User: The target is a ubiquinone-binding protein from Fastidiosibacteraceae: MTTIHRTALVEYSAKEMYDLVNDIDKYPQFLPMCQAVEVHMHTETEAEATLKIAKGGVKIDFGTHNDMIPNKEIKIRLIKGPFKRLLGVWHFIPLNDKACKVTLDLEFEFSSKVMALALGVVFNTLANTMLDAFCKRAKTVYGAEAV

The starting minibinder is: DPYLQDFSKDPREQERLRQLLIRELRRAIRELRREGPSPENVKEVRLLQILLNAYQDPDFWRWLMSAQ

Predicted starting complex, target first:
């Protein structure tokens, strides 16, 4: 069992940051290794998608089911992929109308020790950079650099 | 992972990690092949081979290290 907790304070609203994380079909534009996304359904409170992860010769598909509380929370569970179990939770906590605290909590377990070692390095890298990638994306979408 | 943080920016420690991962992946593939070609073993060997190829790929490795 591996757990990751990341937090950031950002000068974007909880709604703005929630909208970025919830805009799953845009992930290939800015997330590391995300080559493509197939969104199977996406309502206000639920989503299912296949994330196609590819870098170099590595190709792995992840099927996810998300349960959402708009502007507040995205819970992610794995329904297809190389994990024994994956659970994730995003929280978007307003500080004021223009700033929020974003947290990401991940729990995951692999089927074997060598798989945990090898995929653990990949997923630690992704998790460590994932929140930063969304913060950078916010500057592109909402910031002065957007044209 | 605290020990990744200790050596993640040193090229020599990065290469030691890379070679450790390659060695352990090769060992696991050999052990599964010795157990025989059950459907579960065949699937696991395929995934382990993908990861082995990835860790041998300089572009994939460079990406992993640049994202630390």

Where do they meet?

Expert: Mainly along a hydrophobic helical stretch of the target, Val114 to Thr129, and at nearby Met33, Lys55 and Val58. The structures are computer models, and every binding effect is predicted from them rather than measured.

User: One binder variant changes aspartate 1 to proline and leucine 64 to aspartate. Asp1 has no stable contact; Leu64 touches target Val121, Val122 and Thr125. Which binds more tightly, this or the start?

Expert: The start is predicted to, by far, and remains the running best. The variant has no reliable pose. Burying a charge against valines is probably costly, though the proline is not tested separately.

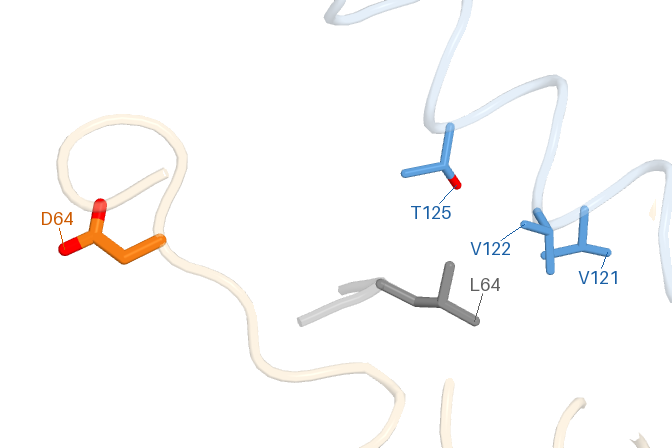
Leucine 64 to aspartate, overlaid on the earlier pose near target Val121, Val122 and Thr125, with the old side chain gray, the new orange and the target blue. Only one of the repeated predictions is pictured each time, with dashes for its possible hydrogen bonds; the discussion ignores those that don't recur across predictions.

User: Is leucine 21 to phenylalanine an improvement? Leu21 rests on target Leu117 and Val121.

Expert: No, it is predicted to be on par. The ring meets target Leu117 and Ala118 as the binder shifts, and contacts gained elsewhere seem to offset those lost.

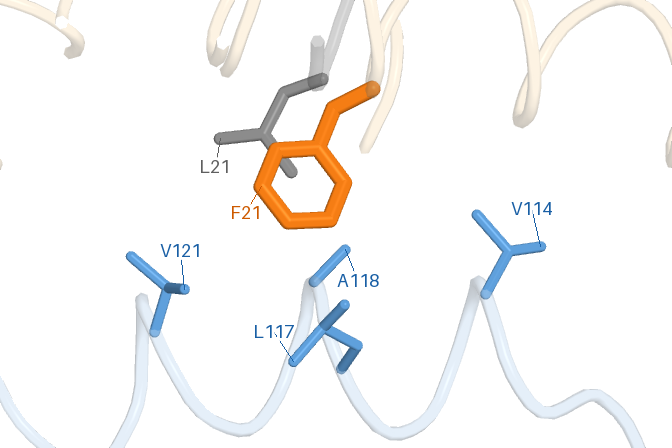
Leucine 21 to phenylalanine, with target Leu117, Ala118 and Val121.

User: What's the likely effect of phenylalanine 60 to glutamine? Phe60 lies against target Lys55, Val58 and Val122.

Expert: A large predicted loss in binding, with no dependable pose. A polar amide probably cannot replace the ring against the valines and lysine's carbon chain.

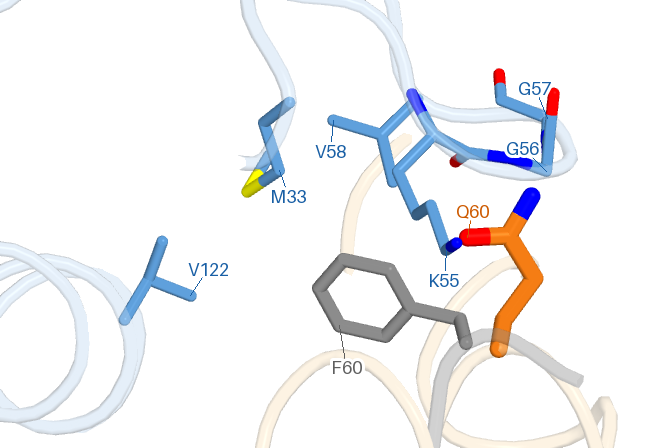
Phenylalanine 60 to glutamine, overlaid on the earlier pose near target Lys55, Val58 and Val122.

User: Which way does affinity move with leucine 25 to tyrosine plus alanine 67 to tyrosine? Leu25 contacts target Ala118; Ala67 grazes target Thr125 and Thr129.

Expert: Downward, in the prediction. Either tyrosine may be too bulky, but the pose is too uncertain to show a cause.

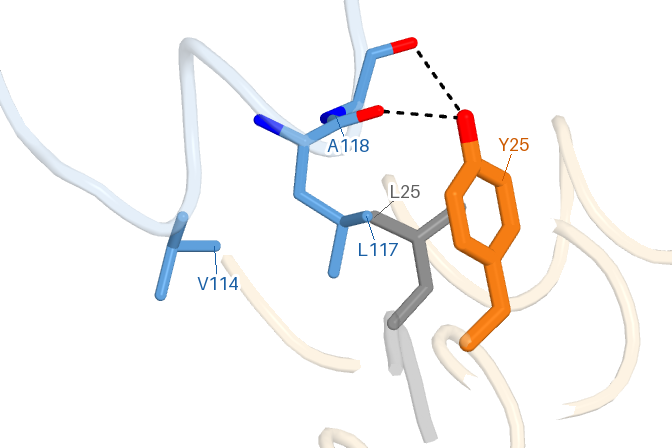
Leucine 25 to tyrosine, with target Val114, Leu117 and Ala118.

User: What are aspartate 1 to asparagine and glutamine 68 to leucine likely to do? Asp1 has no regular partner; Gln68 hydrogen-bonds to target Thr125.

Expert: Likely nothing to predicted binding. Asn1 brushes target Asp132, and Leu68 leans on target Thr125, perhaps making up for the hydrogen bond.

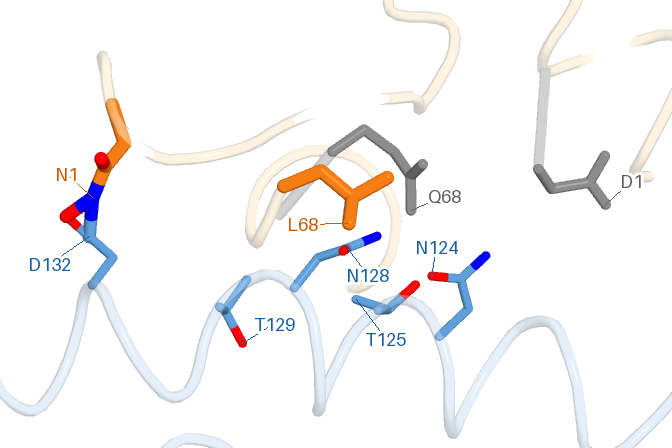
Glutamine 68 to leucine and aspartate 1 to asparagine, with target Thr125 and Asp132.

User: Compare leucine 64 to phenylalanine with the running best, where Leu64 meets target Val121, Val122 and Thr125. Which binds more tightly?

Expert: The running best, by a wide predicted margin; the variant cannot be placed reliably. Since phenylalanine is also hydrophobic, size and shape probably matter here.

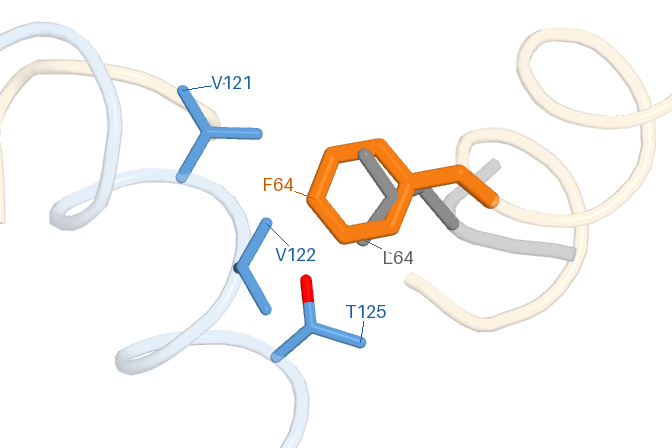
Leucine 64 to phenylalanine, with target Val121, Val122 and Thr125.

User: Is leucine 4 to valine an improvement? Leu4, in the opening loop, only skims target Asn124.

Expert: No, modelled binding is about level. Val4 makes no lasting contact, but there is apparently little to lose.

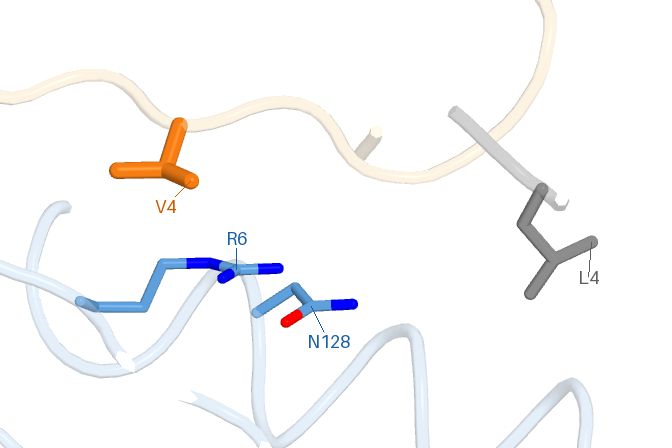
Leucine 4 to valine, with the old binder overlaid on the new pose near target Arg6 and Asn128.

User: What's the likely effect of leucine 51 to methionine? Leu51, in the second helix, touches target Leu119.

Expert: A large predicted gain, making this the running best. Met51 keeps target Leu119 and adds Val58 and Ala118, while binder Leu47 picks up target Ala118 and Leu119. The longer, flexible side chain seems to bridge the target's helix and neighboring strand.

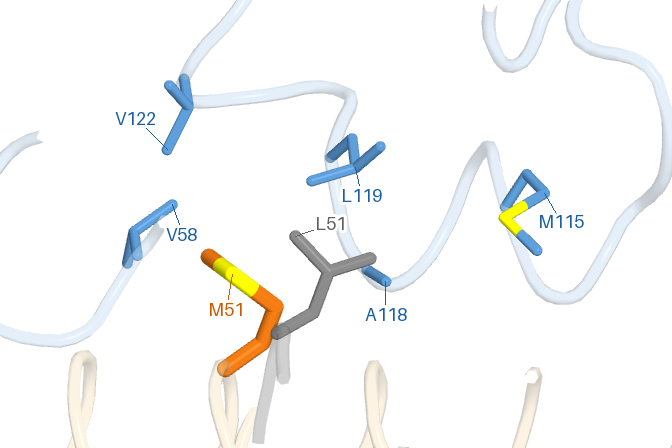
Leucine 51 to methionine, with target Val58, Ala118 and Leu119.

User: Where does affinity go with leucine 47 to phenylalanine and alanine 67 to leucine? Leu47 contacts target Met115, Ala118 and Leu119; Ala67 hardly reaches target Thr125 and Thr129.

Expert: Upward, as computed, and both substitutions join Met51 in the running best. Phe47 covers target Met115 and Leu119, and Leu67 reaches target Pro32 and Thr125, although binder Leu64 loses target Val121. Either larger side chain could help by burying more nonpolar surface.

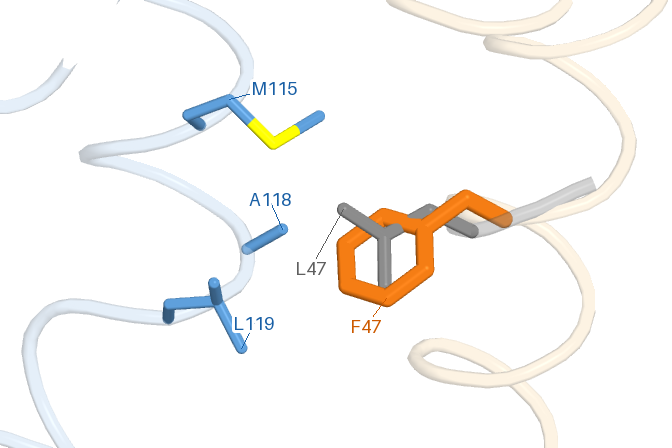
Leucine 47 to phenylalanine, with target Met115, Ala118 and Leu119.

User: What are aspartate 6 to lysine and leucine 21 to phenylalanine likely to do? Binder Asp6 now forms a salt bridge with target Arg6, and Leu21 touches target Val121.

Expert: They are expected to diminish binding sharply. Lys6 has no stable partner, while Phe21 contacts target Leu117 and Val121. The broken salt bridge is a plausible cause, but the ring, neutral earlier, may fit this design less well.

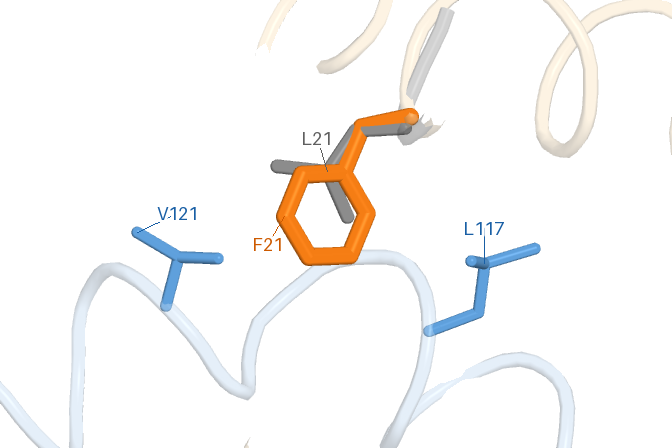
Leucine 21 to phenylalanine, with target Leu117 and Val121.

User: Take proline 2 to leucine with tryptophan 63 to threonine. Pro2 has no consistent contact; Trp63 rests on target Met33 and Lys55. Does this or the running best bind more tightly?

Expert: Neither; the predictions look equivalent. Leu2 grazes target Leu117, and Thr63 keeps target Lys55. Neighbors may compensate: binder Phe60 takes up target Met33, and binder Asp59 forms a salt bridge with target Lys55.

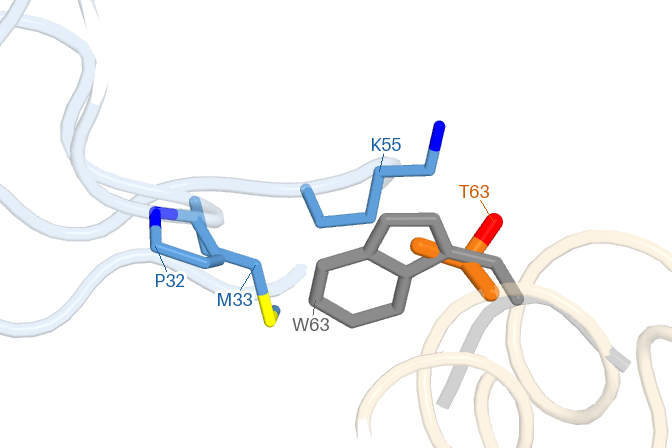
Tryptophan 63 to threonine, with target Pro32, Met33 and Lys55.

User: Is phenylalanine 7 to proline plus glutamate 44 to leucine an improvement? Phe7 lies on target Val121 and Asn124, and Glu44 on target Val114.

Expert: Yes, a predicted improvement, and both carry forward. Leu44 offers target Val114 a nonpolar partner. Pro7 only brushes target Val121 and Thr125, but binder Tyr3 gains target Ala116 and a backbone hydrogen bond to target Val121, while binder Leu4 reaches target Phe110. Proline may reposition the loop, though neither substitution can be credited alone.

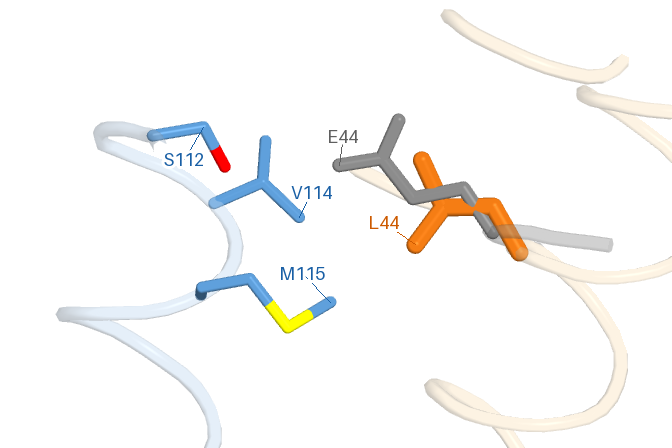
Glutamate 44 to leucine, with target Ser112, Val114 and Met115.

User: What's the likely effect of leucine 21 to phenylalanine with tyrosine 55 to tryptophan? Leu21 touches target Val121; Tyr55 contacts target Val122 and hydrogen-bonds to the backbone of target Ala118.

Expert: A large computed loss. Both new rings meet target Val121, and Phe21 also touches target Leu117. The tyrosine's hydrogen bond disappears, along with some packing by the opening loop. That missing bond and crowding could both contribute.

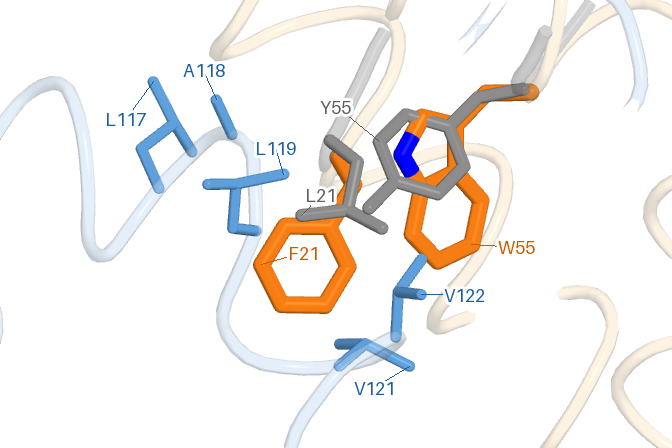
Tyrosine 55 to tryptophan and leucine 21 to phenylalanine, with target Leu117, Ala118, Val121 and Val122.

User: Which way does affinity move with tyrosine 3 to isoleucine and aspartate 6 to arginine? Besides its backbone bond, Tyr3 touches target Ala116 and Leu117; Asp6 now rests on target Asn128.

Expert: Predicted affinity stays put. Ile3 keeps target Leu117 and the backbone bond. The new arginine keeps target Asn128 despite sitting near the like charge of target Arg6. Reversing the charge may be tolerable because this running best has no salt bridge there to lose.

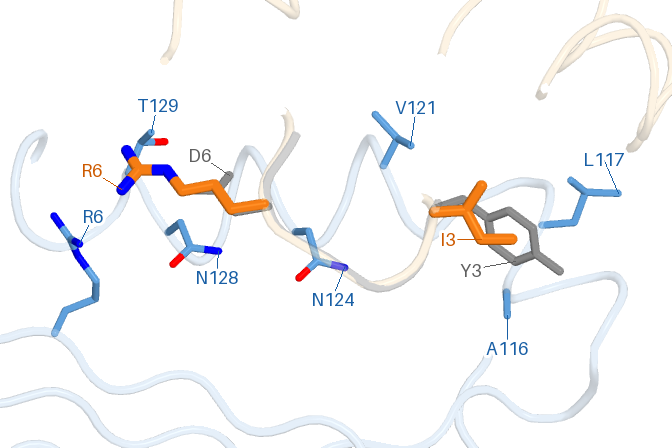
Tyrosine 3 to isoleucine and aspartate 6 to arginine, with target Arg6, Leu117, Val121 and Asn128.

User: What are leucine 48 to methionine and alanine 54 to tryptophan likely to do? Leu48 contacts target Val114; Ala54 just reaches target Val58.

Expert: They are predicted to weaken binding. Met48 keeps target Val114, while Trp54 spreads over target Met33, Lys55, Val58 and Val122 and hydrogen-bonds to the backbone of target Gly56. Binder Phe60 loses target Val58, hinting at competition for space, but the contacts do not clearly explain the decline.

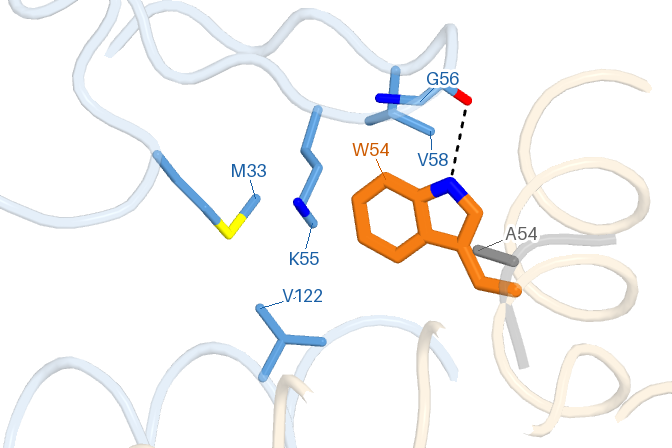
Alanine 54 to tryptophan, with target Met33, Lys55, Gly56, Val58 and Val122.

User: Compare leucine 4 to aspartate plus tryptophan 63 to phenylalanine with the running best. Leu4 touches target Phe110 and Ala116; Trp63 touches target Met33 and Lys55. Which binds more tightly?

Expert: Neither, as modelled. Phe63 keeps both partners. Asp4 loses its contacts and binder Tyr3 its backbone bond, suggesting these loop interactions are dispensable.

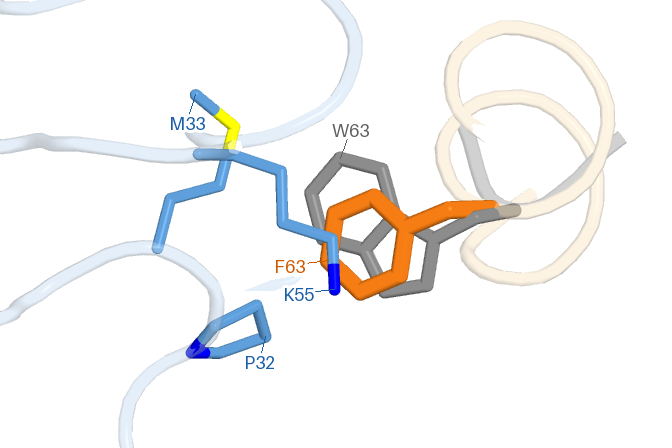
Tryptophan 63 to phenylalanine, with target Pro32, Met33 and Lys55.

User: Is glutamate 24 to isoleucine with tyrosine 55 to methionine an improvement? Glu24 lies against target Leu117; Tyr55 engages target Val122 and the Ala118 backbone.

Expert: No, it is predicted to be a big step backward. Ile24 retains target Leu117, but Met55 only grazes target Val122 and lacks the hydrogen bond, and the opening loop sheds contacts. Both variants replacing Tyr55 fare much worse, which implicates it without isolating it.

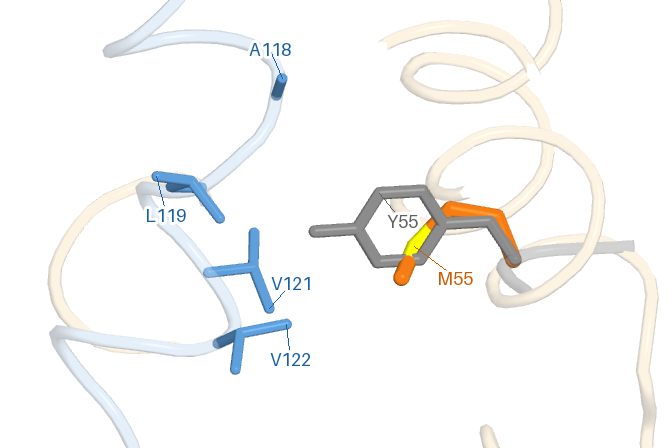
Tyrosine 55 to methionine, with target Ala118 and Val122.

User: Which design comes out best, and what does this target want?

Expert: The design carrying Pro7, Leu44, Phe47, Met51 and Leu67, whose interface is confidently modelled and whose predicted binding far exceeds the start's: DPYLQDPSKDPREQERLRQLLIRELRRAIRELRREGPSPENVKLVRFLQIMLNAYQDPDFWRWLMSLQ

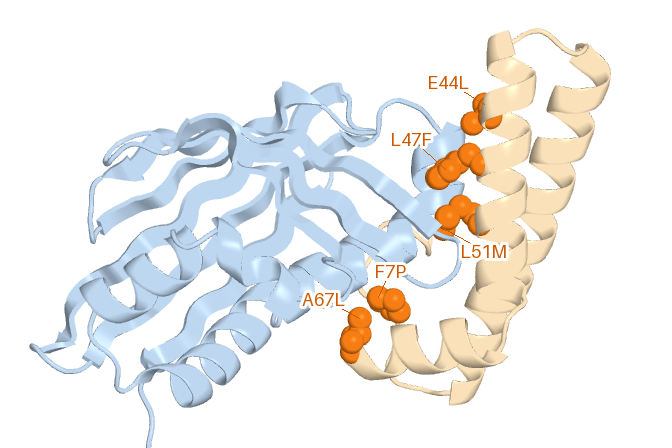
The final complex, with the target pale blue, the binder pale orange and side chains that differ from the start as orange spheres.

The predictions favor a closely fitted hydrophobic face on the binder. The clearest preferences are flexible methionine at 51, spanning target Val58, Ala118 and Leu119, phenylalanine at 60 and leucine at 64. Tyrosine at 55 probably anchors that face through its hydrogen bond to the target backbone. Nonpolar side chains at 44, 47 and 67 and proline at 7 are favored too, though only as members of pairs. The chain ends and position 63 appear more forgiving.

They disfavor glutamine at 60, a ring or probably a charge at 64 and, less certainly, replacing Tyr55 or breaking an existing salt bridge at binder position 6. Extra bulk needs care: the variant with tyrosines at 25 and 67 and the one with tryptophan at 54 both lose predicted binding, the latter despite its added contacts.